# Designing a nanobody against a YlxR family protein

A glutamate projects from a helix of the target, a YlxR family protein from Anaerolineae, beside a valine-rich strand and its flanking loops. The binder is a nanobody directed at this patch. Every structure and binding effect described here is computed, and none is measured.

Target sequence: MSGPTKRSRRPKHVPQRTCVVCREKTDKRQLTRIVYNDDVGVVVDPTGKLHGRGAYLCRKPTCWQKMAQGTVLDHALRTAIPPETKAELLHHYQTRLAIQPESVTGG

Starting nanobody: QVQLQESGGGLVQPGGSLRLSCAASGFTDDIVAMRWYRQAPGEEREFVAFIRLSGVYTNYADSVKGRFTISRDNGKNTLYLQMNSLKPEDTAVYFCVAFDYSGNRSWGQGTQVTVSS

This is the structural model for those sequences.
């Protein structure tokens, strides 16, 4: 029995995904899914529950800045994304995703 | 659990104006977008206007573009629909809907708009 749990000694089986900007692979839980959803358009999908074509970005600020300035996300989602929508995505990142230290301004 | 309450509907003559309000309460920080829909008797519900609350993106049905404006109160959880140049075809119950980041939709109970001479 070469094992349905062969290499089951691996402590976790976590899917990896690639950041569409820097192309680094990592644990998908460390990445942010952006989705093209029919109801709300192109938005961050924190729960993975929004239906639609998705793409992933890592937490590096430079990747989000490049996403906002370029068309990498447009190609990944196969839709034209208005500049104001990219600014919304960057703002969401800056206010809800990048700021882990609660002392950034409210301290 | 977002709760929505519409107001501002009523009877108005063709060419007139109304402003609808939609007050959101509950876990409003999780709202990603809001919409207005309308439904005339015997008709299917139709899209009217859309706004994403994380920014300034808005979109409108072709039938209302240029006449209706969706907006929100700055810093408040109130959505507005300014309706100008109203036509009898705009007669319907208008519903406010909120979409959250968990994929949930919350509907209000609706407010009646009647455009008649």
């Amino acid at each position: 029995m070469s094992g349905p749990t062969k290499r089951s000694r691996r402590p976790k089986h976590v899917p990896q995904r690639t950041c569409v900007v820097c192309r680094e692979k990592t644990d998908k839980r460390q990445l942010t899914r952006i989705v093209y959803n029919d109801d709300v358009g192109v938005v961050v999908d924190p729960t993975g529950k929004l239906h639609g074509r998705g793409a992933y970005l890592c937490r590096k600020p430079t990747c989000w800045q490049k996403m906002a300035q370029g068309t990498v996300l447009d190609h990944a989602l196969r839709t034209a994304i208005p500049p104001e929508t990219k600014a919304e995505l960057l703002h969401h990142y800056q206010t809800r995703l990048a700021i882990q230290p609660e002392s950034v301004t409210g301290g | 659990q977002v709760q929505l309450q519409e107001s501002g509907g009523g009877l108005v003559q063709p060419g007139g104006s109304l402003r609808l309000s939609c007050a959101a309460s509950g876990f409003t920080d999780d709202i990603v977008a809001m919409r207005w829909y309308r439904q005339a008797p015997g008709e299917e519900r139709e899209f009217v206007a859309f706004i994403r609350l994380s920014g300034v993106y808005t979109n409108y049905a072709d039938s209302v573009k240029g006449r209706f404006t969706i907006s929100r109160d700055n810093g408040k959880n109130t959505l507005y629909l300014q309706m100008n140049s109203l036509k009898p075809e705009d007669t319907a119950v208008y519903f406010c809907v909120a979409f959250d980041y968990s994929g949930n939709r919350s509907w209000g109970q609706g407010t009646q708009v009647t455009v008649s001479s």

Numbering runs sequentially along each chain, without an antibody scheme. All mutations are in the nanobody, and each candidate is compared with the working design, the best so far.

## Tyrosine 101 to serine

Tyr101, in CDR3, rests against target Pro46, and its backbone hydrogen-bonds to target Thr47. Would serine be a gain or a loss for binding?

Prediction: A large loss. No reliable pose emerges. Serine is probably too small to replace the ring's nonpolar contact with proline, and the starting sequence remains the working design.

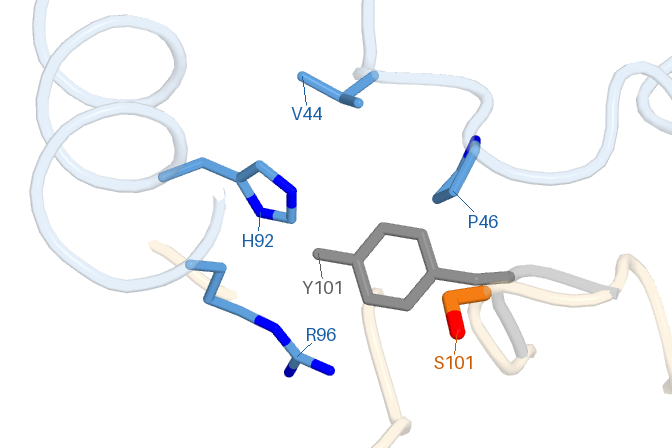
Tyrosine 101 to serine, overlaid on the earlier pose near target Pro46, with the old side chain gray, the new one orange and target residues blue. Dashes in these pictures mark polar contacts in a single prediction; a bond that most other predictions lack is treated as absent in the text.

## Aspartate 29 to tryptophan, tyrosine 101 to leucine

Asp29, in CDR1, has no lasting target contact, while Tyr101 meets target Pro46 and Thr47. Is this candidate a stronger or weaker binder than the working design?

Prediction: A much weaker one, with no dependable placement. Branched leucine may fit the proline less well than a flat ring, though the tryptophan could also contribute.

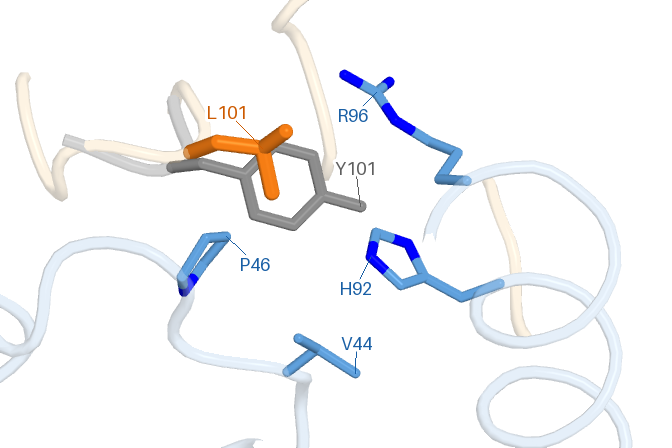
Tyrosine 101 to leucine, overlaid on the earlier pose near target Val44 and Pro46.

## Alanine 33 to valine, serine 54 to tyrosine

Ala33, in CDR1, touches target Val40, and Ser54, in CDR2, hydrogen-bonds to target Glu88. Does this pair improve binding?

Prediction: No, it is a large regression, and the pose becomes uncertain. Both side chains grow, so crowding is plausible at either position.

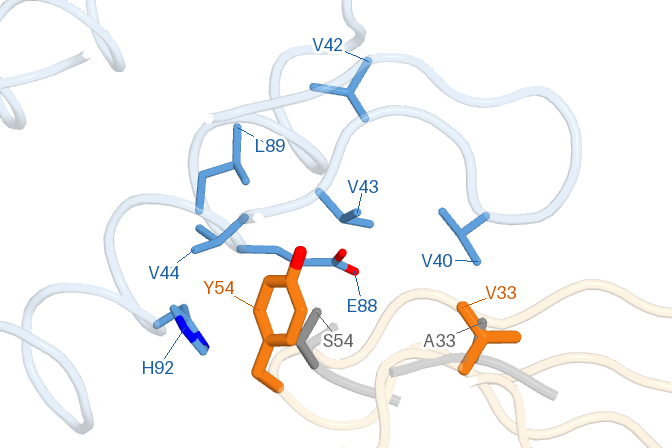
Alanine 33 to valine and serine 54 to tyrosine, with target Val40, Glu88 and His92.

## Tyrosine 57 to lysine, tyrosine 101 to phenylalanine

Tyr57, in CDR2, lies against target Glu84, and Tyr101 against target Pro46. Do these mutations tend to improve or spoil binding?

Prediction: They spoil it badly, leaving no trustworthy pose. Phenylalanine drops only a hydroxyl, whereas lysine trades a ring for a flexible, charged chain, but their effects cannot be separated.

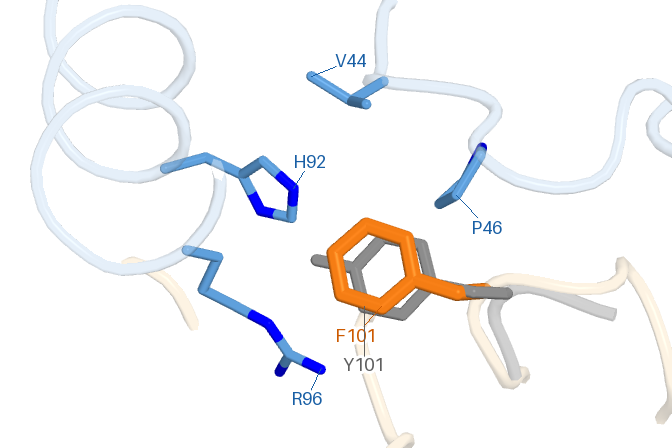
Tyrosine 101 to phenylalanine, overlaid on the earlier pose near target Pro46 and His92.

## Phenylalanine 99 to tyrosine, aspartate 100 to leucine

In CDR3, Phe99 covers target Asp39 and Val40, and Asp100 grazes target Leu50. Would this pair be a gain or a loss?

Prediction: A gain, and the candidate becomes the working design. Both new residues keep the old partners, while nanobody Arg35 loses its hydrogen bond to the target's Asp38 backbone and its packing against Asp39. These contacts do not explain the gain, though removing a charge near a target leucine might help.

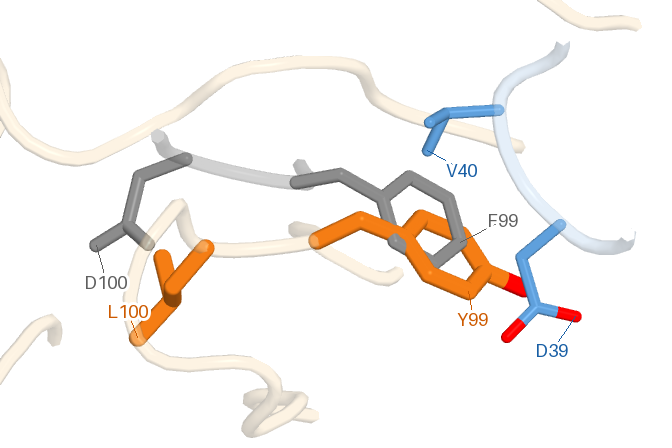
Phenylalanine 99 to tyrosine and aspartate 100 to leucine, with target Asp39 and Val40.

## Valine 32 to arginine, phenylalanine 50 to tyrosine, serine 102 to lysine

Val32 (CDR1) contacts target Val40 and Val43, Phe50 (CDR2) also meets Val40, and Ser102 (CDR3) brushes target Thr47 and Lys49. Which describes this candidate, stronger or weaker?

Prediction: Far weaker, with no settled pose. Arginine and tyrosine bring polar groups to a greasy patch, and the new lysine may repel target Lys49. Any of these could be responsible.

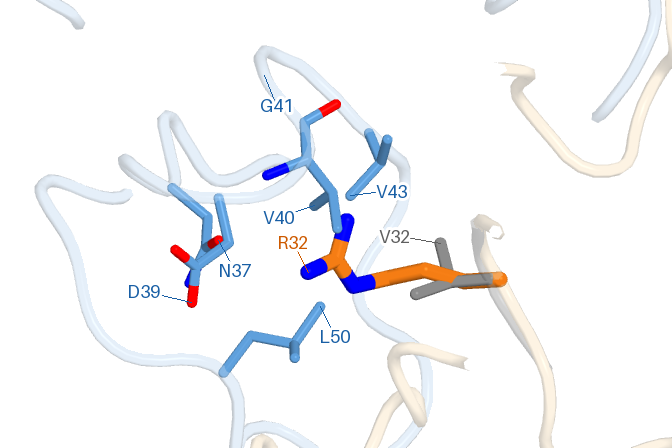
Valine 32 to arginine, overlaid on the earlier pose near target Val40 and Val43.

## Arginine 52 to leucine

Arg52, in CDR2, hydrogen-bonds to the target's Val40 backbone and Thr85, leans on Val43 and forms a salt bridge with Glu88. Does leucine represent an improvement?

Prediction: No, a severe regression, without a credible pose. Leucine offers neither charge nor side-chain hydrogen bonds, so it probably cannot tie the target's strand and helix to the nanobody.

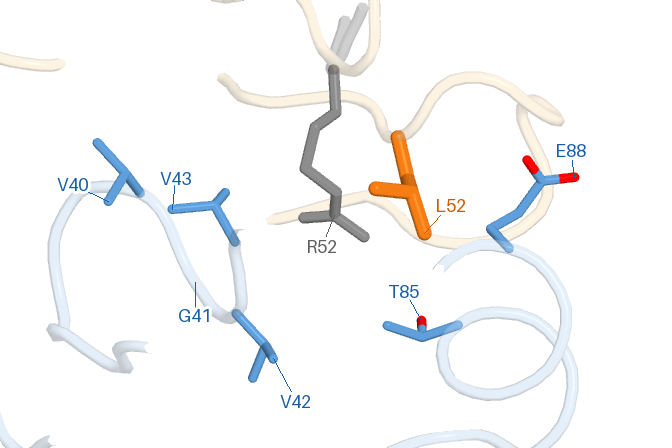
Arginine 52 to leucine, with target Val40, Val43, Thr85 and Glu88.

## Serine 54 to glutamine

Ser54 sits against target Glu88 and hydrogen-bonds to it. Is glutamine likely to improve or spoil binding?

Prediction: It improves it, and is carried forward. Gln54 reaches target Val43, Val44 and His92 and hydrogen-bonds to the Val44 backbone. The backbones of nanobody Val56 and Tyr57 now bond to target Glu88. The longer side chain seems to fill space that serine leaves empty.

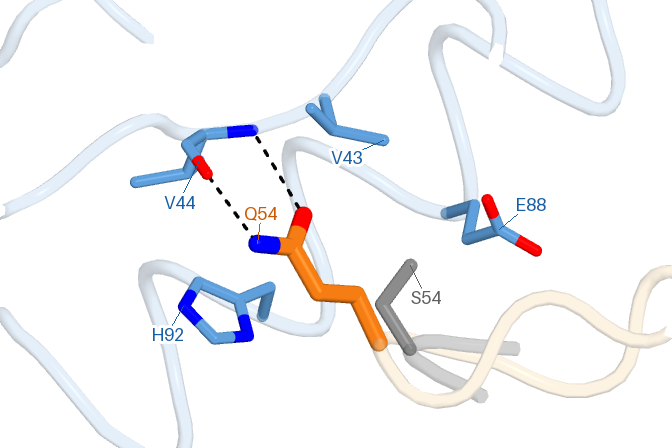
Serine 54 to glutamine, with target Val43, Val44, Glu88 and His92.

## Arginine 52 to serine, tyrosine 101 to phenylalanine

Arg52 links the target's strand to Thr85 and Glu88, while Tyr101 meets target Pro46 and Thr47. Would these mutations be a gain or a loss?

Prediction: A heavy loss, with no clear binding position. Serine is presumably too short to span strand and helix. Phenylalanine again has a companion mutation, so its own effect stays unknown.

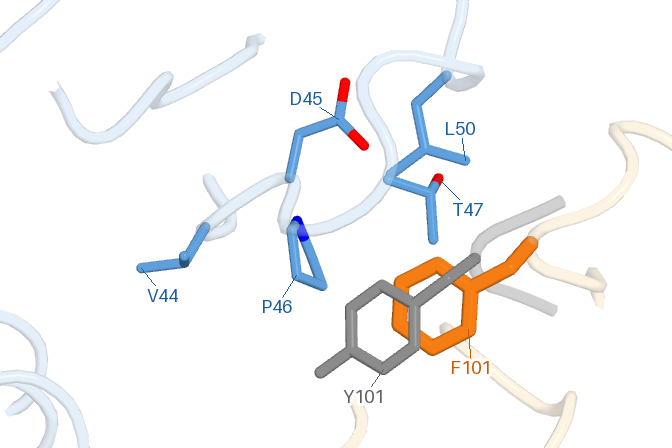
Tyrosine 101 to phenylalanine, with target Asp45, Pro46 and Thr47.

## Arginine 35 to serine, phenylalanine 50 to tryptophan, tyrosine 101 to threonine

Arg35, in CDR1, hydrogen-bonds to the target's Asp39 backbone. Phe50 touches target Val40, and Tyr101 target Pro46. Does this candidate bind more strongly or more weakly?

Prediction: Much more weakly, and its placement is unreliable. Small, polar threonine may repeat the problem of serine at 101, though a shorter residue 35 or a bulkier residue 50 could matter too.

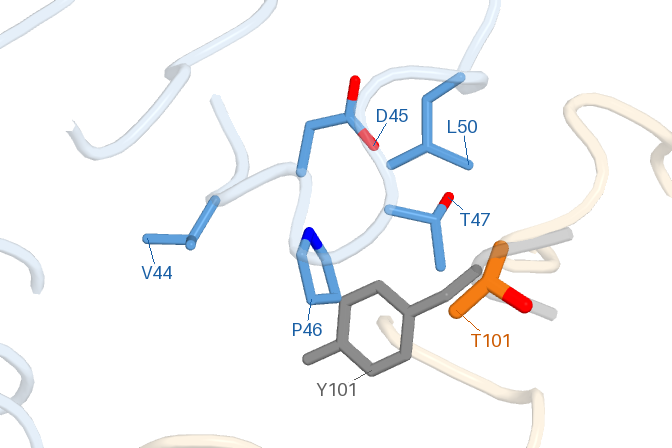
Tyrosine 101 to threonine, with target Pro46, Thr47 and Leu50.

## Arginine 52 to histidine, tyrosine 57 to glutamate

Arg52 pairs with target Glu88, to which the Tyr57 backbone also hydrogen-bonds. Is this candidate an improvement?

Prediction: No, a large regression that yields no convincing pose. Histidine is shorter than arginine and mostly neutral, and glutamate adds negative charge near an acidic stretch of helix. Both plausibly hurt.

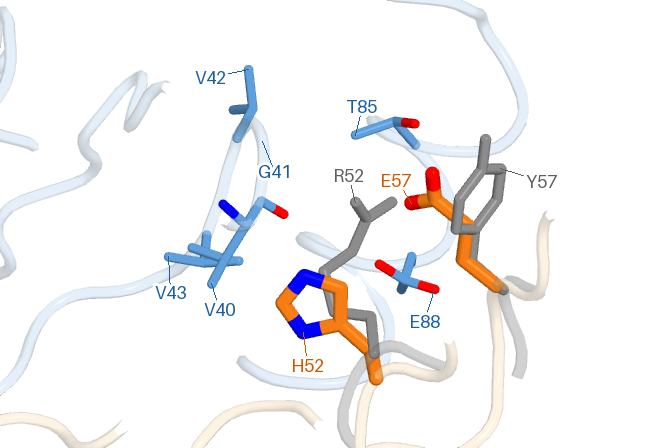
Arginine 52 to histidine and tyrosine 57 to glutamate, overlaid on the earlier pose near target Thr85 and Glu88.

## Arginine 35 to lysine

Arg35 donates a hydrogen bond to the target's Asp39 backbone. Does lysine tend to improve or spoil binding?

Prediction: It seems to do neither, and the working design keeps arginine. Lys35 makes the same bond, suggesting that either long, positive side chain serves. Nanobody Val56 loses its backbone bond to target Glu88 at no evident cost.

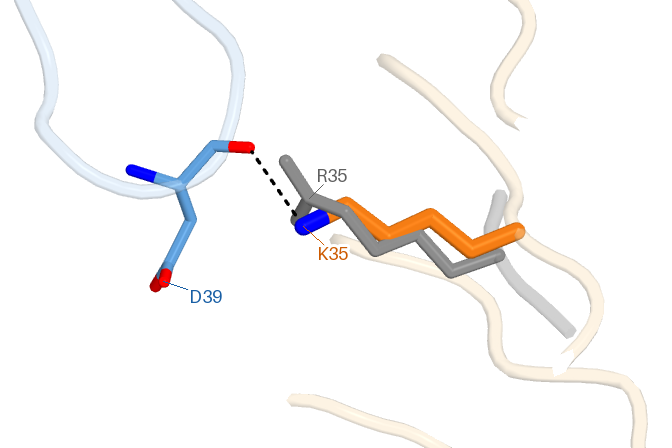
Arginine 35 to lysine, with target Asp39.

## Glutamine 54 to methionine, tyrosine 99 to methionine

Gln54 touches target Val43, Val44 and His92, bonding to the Val44 backbone, and Tyr99 covers target Asp39 and Val40. Would the methionines be a gain or a loss?

Prediction: A loss. Met54 adds contact with target Glu88 and Leu89 but gives up the hydrogen bond, and Met99 retains only Val40. Nanobody Arg35 gains a salt bridge with target Asp39, while Tyr101 trades its bond to target Thr47 for packing. The new contacts apparently do not compensate, and either mutation may be the cause.

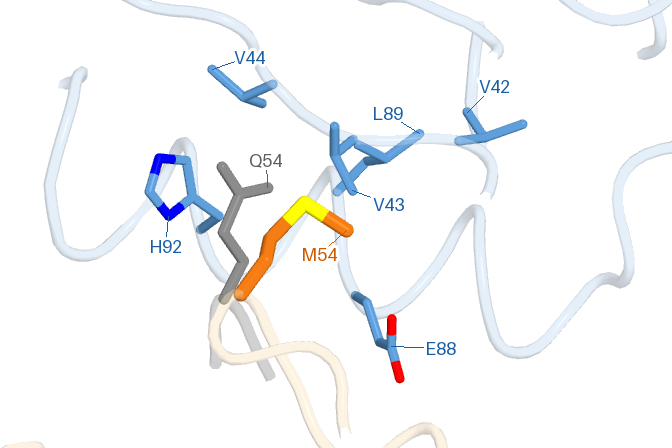
Glutamine 54 to methionine, with target Val44, Glu88, Leu89 and His92.

## Glycine 55 to aspartate

Gly55, in CDR2, only skims target Glu88. Does aspartate make a stronger binder or a weaker one?

Prediction: A weaker one. Asp55 presses against target Glu88, nanobody Arg52 loses its links to Thr85 and Glu88, and the Val56 backbone bond disappears. Repulsion between the acids probably disturbs this network, and the loop may also miss glycine's flexibility.

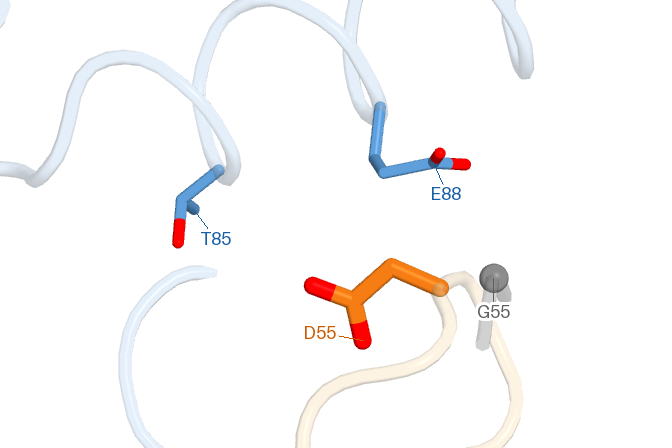
Glycine 55 to aspartate, with target Thr85 and Glu88.

## Arginine 52 to glutamine

Arg52 holds target Val40 and Val43 on the strand, and Thr85 and Glu88 on the helix. Does glutamine improve binding?

Prediction: No, a regression, though milder than with leucine. Gln52 hydrogen-bonds to the target's Val40 and Val42 backbones and still touches Val43, but misses the helix. Nanobody Tyr57 loses its bond to target Glu88, while Arg35 regains the Asp38 backbone. A neutral amide appears to do only the strand half of arginine's job.

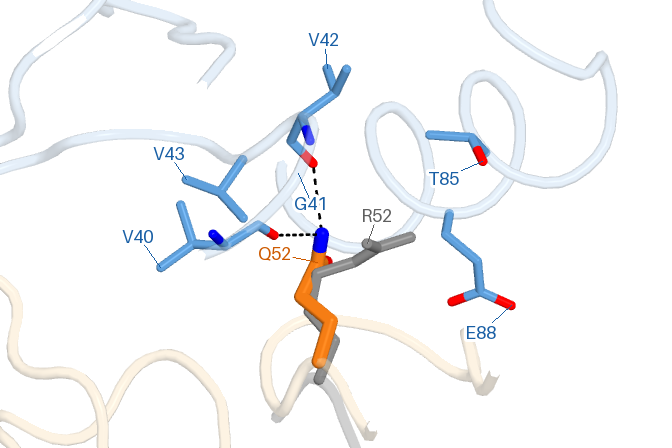
Arginine 52 to glutamine, with target Val40, Val42, Val43 and Glu88.

## Tyrosine 101 to methionine

Tyr101 stacks against target Pro46, with a backbone bond to Thr47. Is methionine expected to improve or spoil binding?

Prediction: It spoils it, though less than serine does. Met101 still touches target Pro46, but the Thr47 bond is gone. Nonpolar bulk seems to preserve the pose, while a rigid ring fits better.

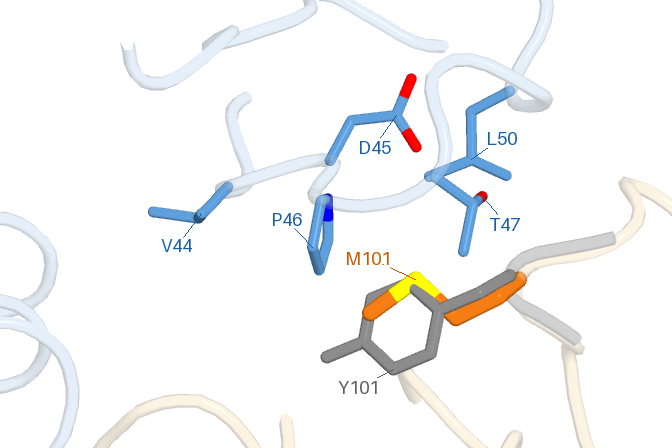
Tyrosine 101 to methionine, with target Pro46 and Thr47.

## Arginine 52 to leucine, tyrosine 99 to leucine

Arg52 bridges the target's strand and helix, and Tyr99 lies over target Asp39 and Val40. Would these leucines be a gain or a loss?

Prediction: A large loss, with the pose undetermined. Leucine at 52 is comparably damaging alone, so little can be inferred about position 99.

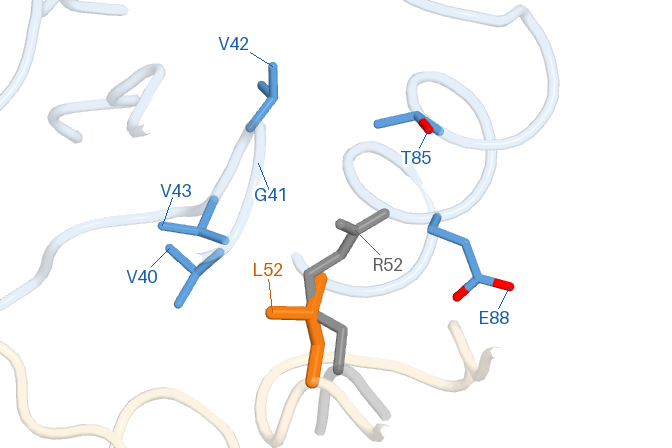
Arginine 52 to leucine, with target Val40, Thr85 and Glu88.

## Leucine 53 to tryptophan, glutamine 54 to isoleucine, glycine 103 to asparagine

Leu53, in CDR2, has no consistent target contact. Gln54 meets target Val43, Val44 and His92, and Gly103, in CDR3, lightly touches target Lys49 and Leu50. Is this candidate stronger or weaker than the working design?

Prediction: Stronger, and all three mutations are kept. Trp53 still has no regular partner. Ile54 leaves the strand and settles against target Glu88, His92 and Arg96. Asn103 packs against target Leu50 and His51, hydrogen-bonding to the Lys49 and His51 backbones and the His51 side chain. Nanobody Arg52 adds packing with target Glu88, and Tyr101 picks up target Asp45 while losing its Thr47 bond. The amide's hold on the loop and isoleucine's fit on the helix may both help, but no mutation is isolated.

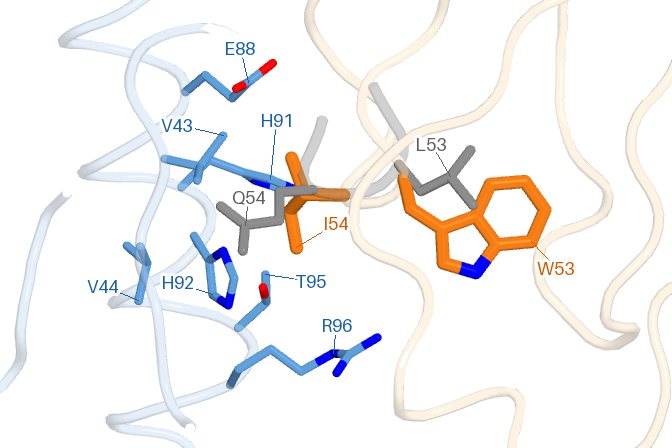
Glutamine 54 to isoleucine and leucine 53 to tryptophan, with target Glu88, His92 and Arg96.

## What this target wants from a binder

The best design carries Trp53, Ile54, Tyr99, Leu100 and Asn103. It has a confidently modelled interface and is predicted to bind far better than the start.

Final nanobody: QVQLQESGGGLVQPGGSLRLSCAASGFTDDIVAMRWYRQAPGEEREFVAFIRWIGVYTNYADSVKGRFTISRDNGKNTLYLQMNSLKPEDTAVYFCVAYLYSNNRSWGQGTQVTVSS

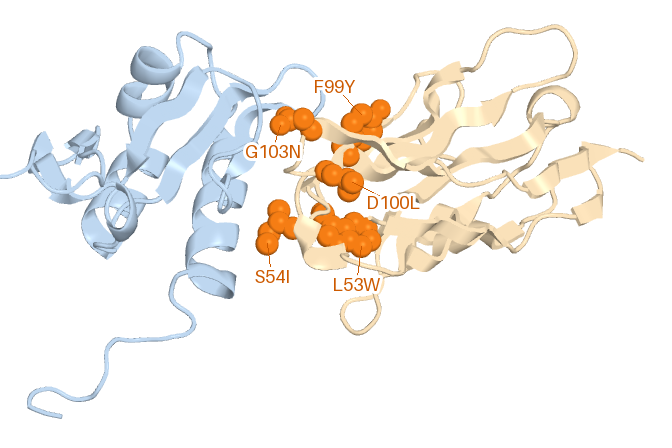
The final complex, with the target pale blue, the nanobody pale orange and side chains that differ from the start as orange spheres.

The predictions most clearly favor arginine at nanobody position 52, long and charged enough to join the target's Val40 backbone to Thr85 and Glu88, and tyrosine at 101 against target Pro46. Position 54 does better with glutamine than serine, and accommodates isoleucine against the helix. Position 35 accepts arginine or lysine beside target Asp39, which also pairs with nanobody Arg105.

With less certainty, since these positions change only in combination, the predictions favor a nonpolar or aromatic cluster at 32, 33, 50 and 99 around target Val40, leucine at 100, and asparagine at 103 to bond with the target's Lys49 to His51 loop.

They disfavor shorter or uncharged residues at 52, a small polar residue at 101, and an acid at 55 beside target Glu88. Added bulk or charge around target Val40 also looks risky.